Engineer: The target is the Immunity protein 35 domain-containing protein from Streptomyces: MSTSEHVDWQTTADALSALPVGARALVWVRRTDGRSREAVGWLLNAVVTAEGVMLLDGSSGVPLSLDPAGVHRLHVIRYR

The starting antibody Fv, numbered sequentially along each chain, is: VH: QVQLQQSGPGLVKPSGTLSLTCAVSGASFNILAWWSWVRQSPGRGLEWIGGILFLGYTKYSPSLKSRVTMSVDQPKNQFSLHLTSVTAADTAVYYCARLGNRTDYWGQGTLVTVSS VL: DIQLTQSPSSLSVSVGDRVTITCRASQADLDGLAWYQQKPGKAPKLLLYATDGRASGVPSRFSGSGSGTDFTLTISSLQPEDFATYYCQHSYKGYFFGGGTKVEIK

Structure prediction before any mutation:
Amino acid sequence: MSTSEHVDWQTTADALSALPVGARALVWVRRTDGRSREAVGWLLNAVVTAEGVMLLDGSSGVPLSLDPAGVHRLHVIRYR
Amino acid sequence: QVQLQQSGPGLVKPSGTLSLTCAVSGASFNILAWWSWVRQSPGRGLEWIGGILFLGYTKYSPSLKSRVTMSVDQPKNQFSLHLTSVTAADTAVYYCARLGNRTDYWGQGTLVTVSS
Amino acid sequence: DIQLTQSPSSLSVSVGDRVTITCRASQADLDGLAWYQQKPGKAPKLLLYATDGRASGVPSRFSGSGSGTDFTLTISSLQPEDFATYYCQHSYKGYFFGGGTKVEIK
Repeated sequence: MSTSEHVDWQTTADALSALPVGARALVWVRRTDGRSREAVGWLLNAVVTAEGVMLLDGSSGVPLSLDPAGVHRLHVIRYR
Repeated sequence: QVQLQQSGPGLVKPSGTLSLTCAVSGASFNILAWWSWVRQSPGRGLEWIGGILFLGYTKYSPSLKSRVTMSVDQPKNQFSLHLTSVTAADTAVYYCARLGNRTDYWGQGTLVTVSS
Repeated sequence: DIQLTQSPSSLSVSVGDRVTITCRASQADLDGLAWYQQKPGKAPKLLLYATDGRASGVPSRFSGSGSGTDFTLTISSLQPEDFATYYCQHSYKGYFFGGGTKVEIK
């Protein structure tokens, strides 16, 4: 299991895309509200396939909408 | 196989809105990539206009941010570009593209001319 | 913002020549660089990612190197199909291309 930290989605996407096909990771999106307090974040699944990285929201799979405001840190936790 | 097919008018009047649509087959928008619009004009190189990384996360080139919007029609598996208040400087070949770190797929290109 | 400056802007070369194209970043904050090839009338195509990784189907005569501010694309033995314009590209806080290098067959 390996981890990395990022400050935006672009560097997070780059890190996920560098993983080998078959890799699996959790993406922990930590957020703050408009007063710099920790807000509810997200825990997403990333599956690296031959067609690219699939980003999945829990068991349903497809993130329909993520509020990008208040992102504090993104943690990539590779477990496979 | 992933294919991107562009549609939209190739002639736009000054001060009007440039609107293009990219139909995607062989992939869905849950693939983490920049679902992007890129343009290229004579005498200039490639210019990334903006892209959608996933639903709800869209980024635009700083120079165009005030005039550009992008949208996704998920049932039709399409994404679109709208560029407002166009001038002759916006005349270019416009490409849609899926831009990942290791793979890229491009539409056929659409020459859009801004002219009276 | 990090600007990319390519050199040369164009060059005339013969089949079989070793070709080197450089891309200089204005700051040393890049984790890596991509290279694209574009032939006349065609969309660009990814050649190299992450400085030295070859995209699928890219021949081994294409290689990349660099770190910090200085990056290179090398074609070890130019082939007739390599006549094209080459762009470097980075994705730090956006998606930005260099100005391009046109490679012409002498």

Analyst: All structures and outcomes here are computed predictions, not measurements.

Engineer: What does heavy I31V/R98M do?

Analyst: Predicted binding is weaker, so the start remains the best design so far. Neither adopts a reliable pose, leaving no contacts to explain the difference.

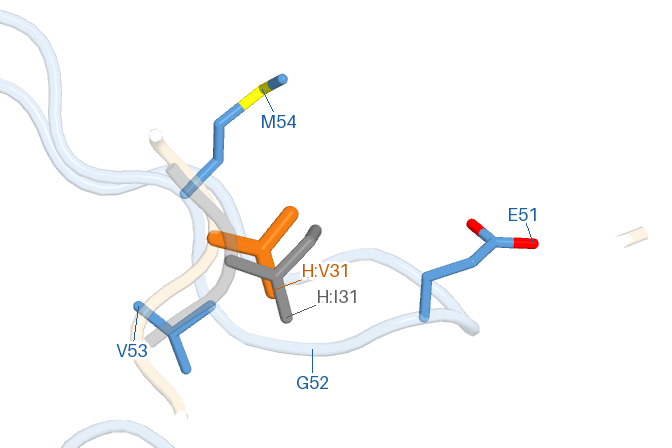
Heavy I31V near target E51, G52, V53 and M54, with the old side chain gray, the new orange and the target blue. Each close-up shows one of several predicted models, with close polar atoms joined by dashes; some don't hold up in repeat predictions, and the text doesn't count them.

Engineer: And heavy L55I/N101F?

Analyst: It scores level with the start and is set aside. These CDR-H2 and CDR-H3 substitutions leave the antibody's placement uncertain.

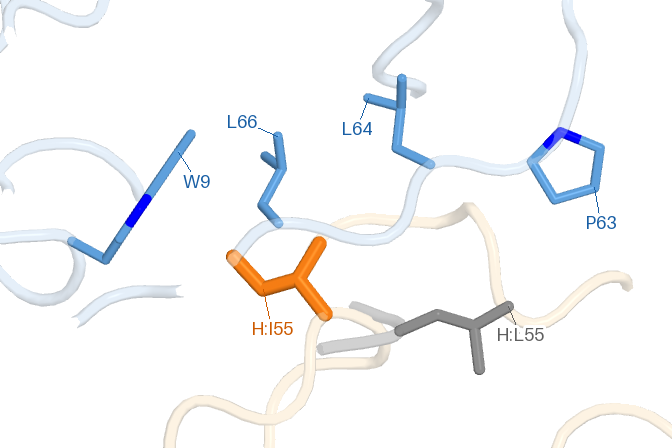
Heavy L55I near target W9, P63, L64 and L66.

Engineer: What about light Y92F?

Analyst: Predicted binding is essentially unchanged, and the start stays. Removing this CDR-L3 hydroxyl yields no dependable pose either.

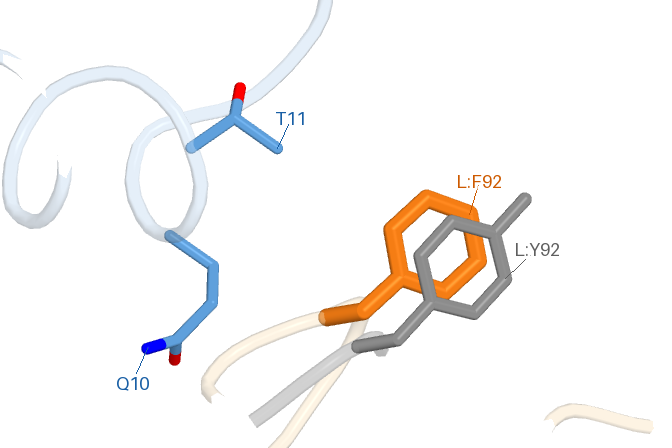
Light Y92F near target Q10 and T11.

Engineer: How does heavy L55I with light K93G fare?

Analyst: It outperforms the start in silico and becomes the best design so far. A credible pose emerges, with heavy I55 against target W9 and L66, a hydrophobic patch suited to isoleucine. Light G93 makes no consistent contact. L55I brought no gain alongside N101F, so I cannot credit it alone.

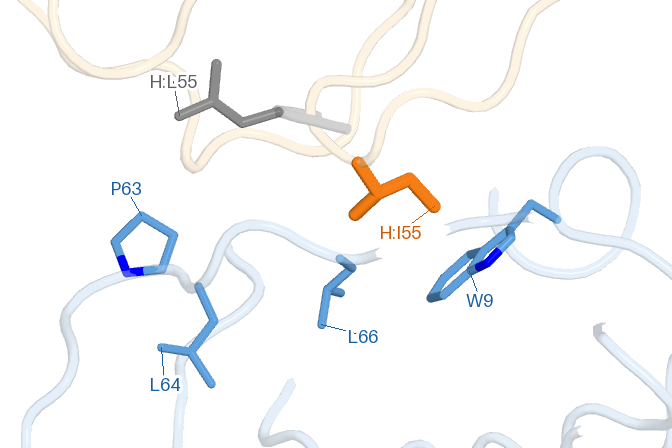
Heavy L55I beside target W9, P63, L64 and L66.

Engineer: What happens with heavy K59R and light Y92S?

Analyst: Predicted binding is far weaker, and both are dropped. Heavy K59 hydrogen-bonded to target Q10, and light Y92 lay against target D14, S17 and A18; now the pose is uncertain. Serine may be too small to replace the ring, but the two effects are inseparable.

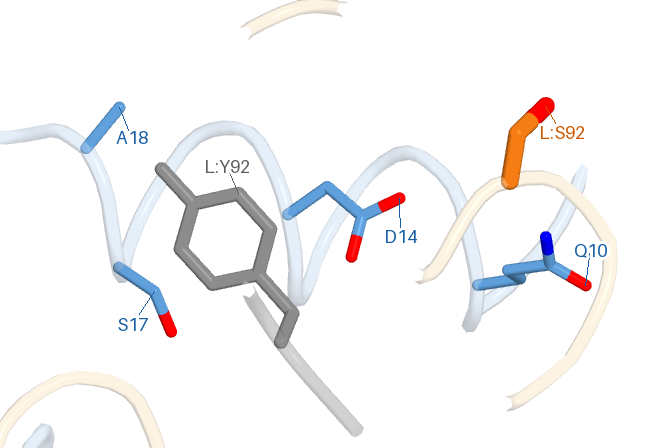
Light Y92S, overlaid on the earlier pose, with target Q10, D14, S17 and A18.

Engineer: And heavy W35V/F54R?

Analyst: This variant scores far below the best design so far, with no reliable pose. Heavy F54 rested on target L55, a poor partner for a charge. Heavy W35 had no regular target contact, though shrinking it could disturb the antibody's own packing.

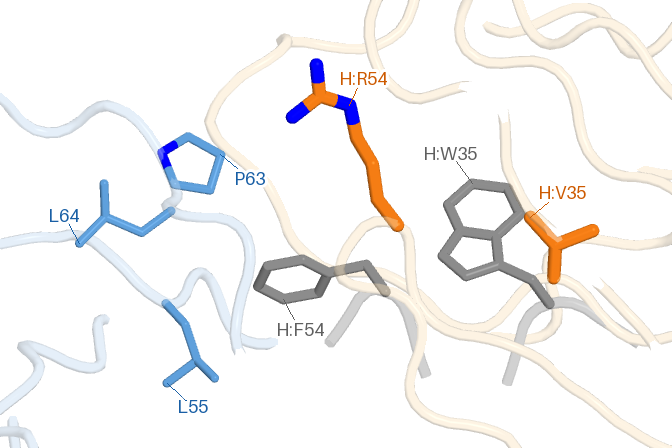
Heavy W35V/F54R, overlaid on the earlier pose, with target L55, P63 and L64.

Engineer: What about heavy I55L/K59R?

Analyst: The pair is expected to hurt and is not kept. Heavy I55 touched target W9 and L66, and heavy K59 bonded to target Q10, but the variant cannot be placed with confidence. Either substitution could be responsible.

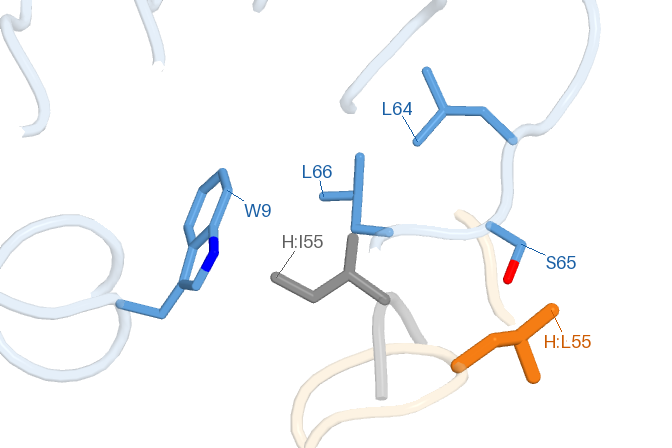
Heavy I55L near target W9, L64, S65 and L66.

Engineer: What does light Y95R do?

Analyst: Predicted binding is stronger, and it carries forward. The tyrosine hydrogen-bonded to target Q10; the arginine instead forms a salt bridge with target D14, which plausibly explains the gain. Heavy Y57 also reaches target P68, while heavy K59 loses its hydrogen bond to Q10.

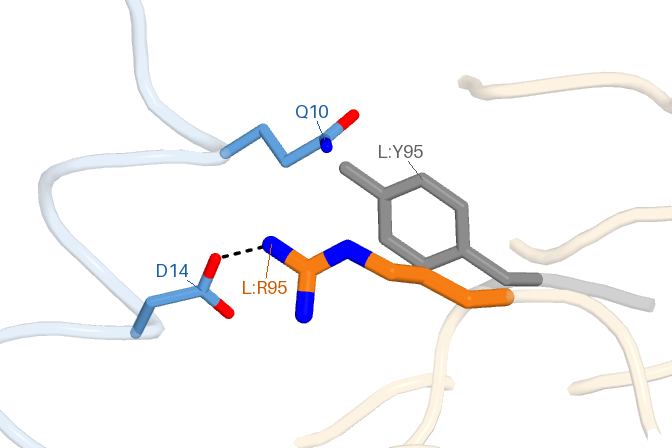
Light Y95R with target Q10 and D14.

Engineer: And heavy L32M?

Analyst: It scores about even with the best design so far, so leucine stays. Both CDR-H1 side chains touch target A13 and L55 and keep a backbone hydrogen bond with target V53. Methionine trades packing against V53 for target W9, and heavy Q74 meets target S65. Either hydrophobic residue seems to fit.

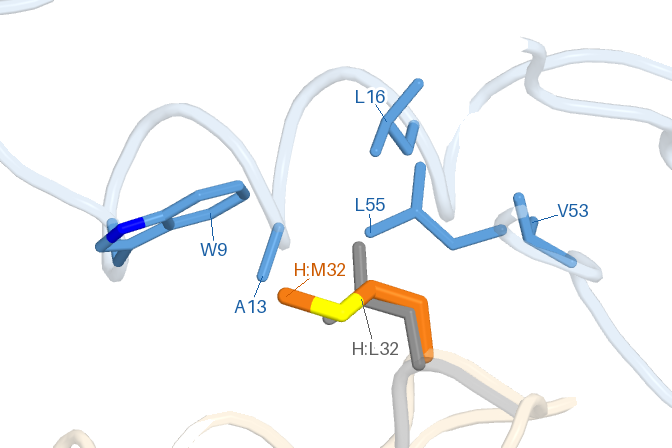
Heavy L32M among target W9, A13, L16, V53 and L55.

Engineer: How about heavy R98F with light Y92K?

Analyst: It is expected to be a much weaker binder and is discarded, its pose now uncertain. Heavy R98 made a salt bridge with target E51 and hydrogen-bonded to its backbone; a phenylalanine side chain can do neither. Light Y92 also gives up the ring that covered target S17 and A18, so both may matter.

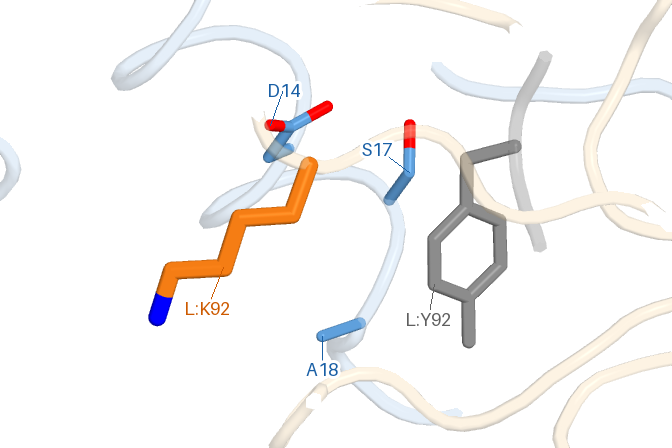
Light Y92K, overlaid on the earlier pose, with target D14, S17 and A18.

Engineer: And heavy F54E/I55E?

Analyst: It underperforms heavily in silico, and no trustworthy pose remains. Heavy F54 contacted target L55 and P63, and heavy I55 target W9 and L66. Burying two carboxylates against that nonpolar surface is probably costly.

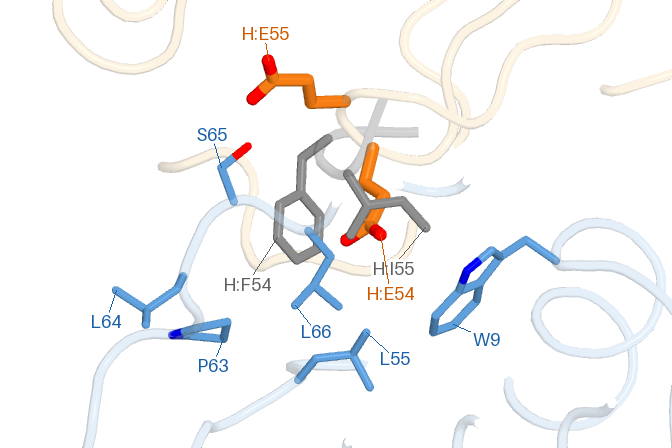
Heavy F54E/I55E, overlaid on the earlier pose, with target W9, L55, P63, L64, S65 and L66.

Engineer: What of heavy T103N with light D31I?

Analyst: Predicted binding is weaker, so neither stays. Heavy 103 only grazes target A50 and E51 either way. Light D31 sat near the like-charged target D14, whereas isoleucine touches target A18. Heavy K59 regains its bond to target Q10, and heavy N101 meets target S17. These favorable-looking contacts do not explain the decline.

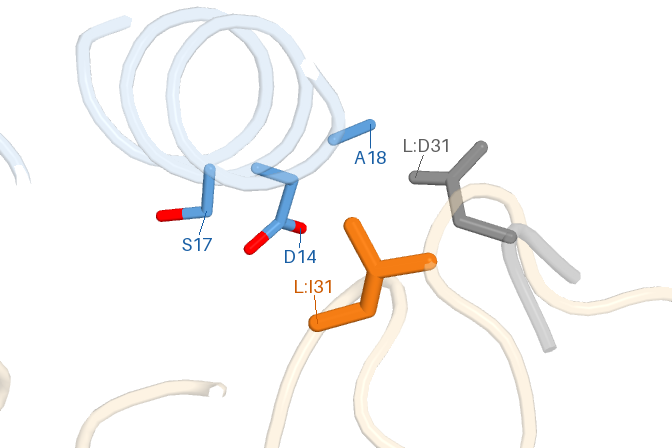
Light D31I near target D14, S17 and A18.

Engineer: And heavy L32Q with light R95Y?

Analyst: It scores far below the best design so far, without a dependable pose. Light 95 loses the charge that paired with target D14, but an earlier design held its pose with tyrosine there and differs only at heavy 32. That implicates glutamine, probably too polar for leucine's place among target A13, V53 and L55.

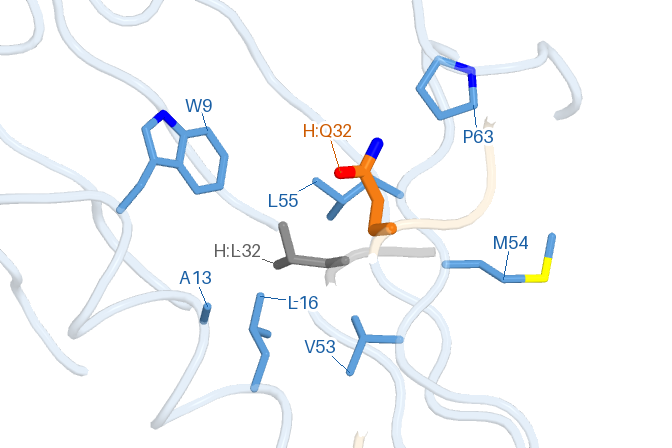
Heavy L32Q, overlaid on the earlier pose, with target W9, A13, V53, L55 and neighbors.

Engineer: What does heavy Y57S/K59R do?

Analyst: The pair is expected to help and becomes the best design so far. Heavy Y57 spanned target D8, W9, Q10 and P68; serine touches only Q10. Heavy K59 merely leaned on Q10, while arginine adds a hydrogen bond to its backbone and a salt bridge with target D14.

Light R95 loses its bridge to D14, light D31 no longer crowds that charge, and heavy W34 hydrogen-bonds to it. Heavy L32 and L53 gain packing on target W9 and A13 respectively, while heavy N30 loses a backbone bond with target L55. Earlier variants containing K59R scored lower, so context seems to matter; perhaps serine makes room.

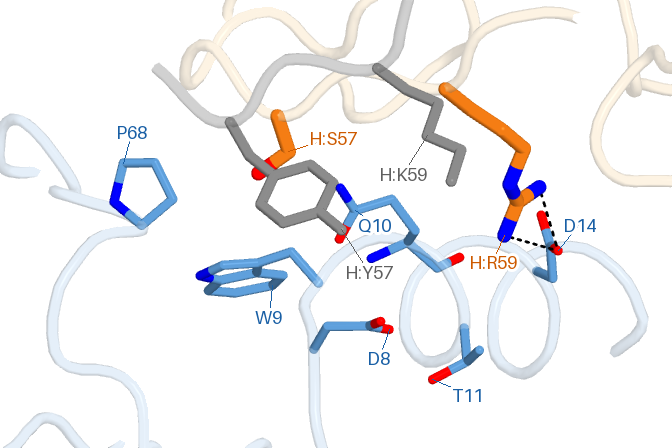
Heavy Y57S/K59R with target D8, W9, Q10, T11, D14 and P68.

Engineer: And heavy F29I with light S91T?

Analyst: Predicted binding is stronger, and both are kept. Neither position consistently touches the target, before or after. Heavy I31 gains contact with target E51, so the effect may be indirect, through loop shape.

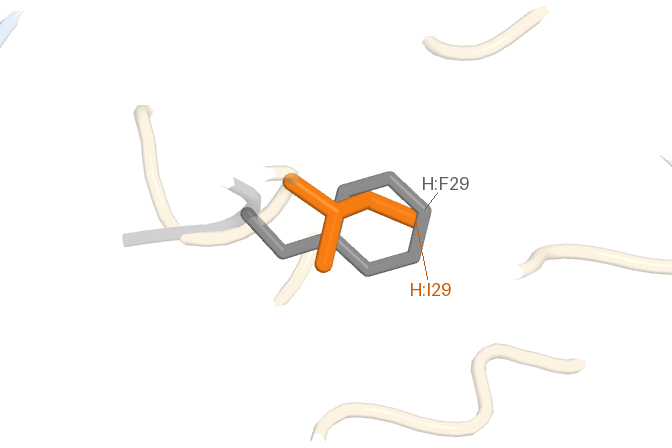
Heavy F29I, with no target residue close enough to draw.

Engineer: Which design is best overall?

Analyst: That one, with heavy F29I/L55I/Y57S/K59R and light S91T/K93G/Y95R. It has a confidently modelled interface and far stronger predicted binding than the start: VH: QVQLQQSGPGLVKPSGTLSLTCAVSGASINILAWWSWVRQSPGRGLEWIGGILFIGSTRYSPSLKSRVTMSVDQPKNQFSLHLTSVTAADTAVYYCARLGNRTDYWGQGTLVTVSS VL: DIQLTQSPSSLSVSVGDRVTITCRASQADLDGLAWYQQKPGKAPKLLLYATDGRASGVPSRFSGSGSGTDFTLTISSLQPEDFATYYCQHTYGGRFFGGGTKVEIK

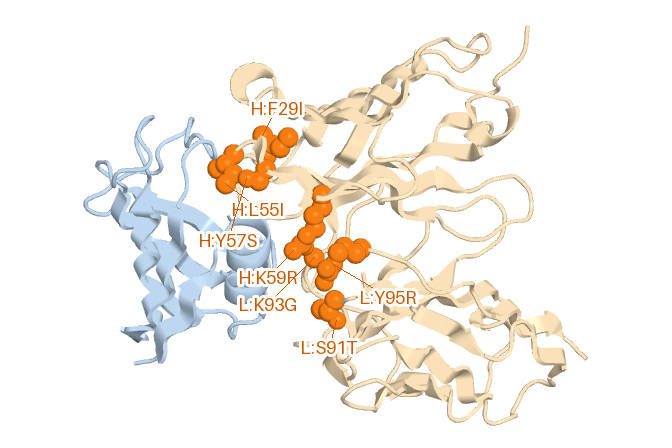
The final complex, target pale blue and antibody pale orange, with side chains that differ from the start as orange spheres.

Engineer: What does this target want from a binder?

Analyst: The predictions favor hydrophobic side chains at heavy 31, 32 and 53 to 55, covering target W9, A13, V53, M54, L55 and L66, with heavy 32 also pairing with V53 backbone to backbone.

They also favor positive charges and hydrogen-bond donors at two acidic sites. Target D14 meets heavy R59, heavy W34 and the backbone of light G93; target E51 meets heavy R98, T103 and Y105. Around these, heavy R102 bonds to the backbone of target S17 and L19, light Y92 covers target S17 and A18, and a small heavy S57 accompanies R59 at target Q10.

The predictions argue against glutamine at heavy 32 and, on evidence from paired substitutions only, against charges at heavy 54 and 55, removing heavy R98, or losing the ring at light 92.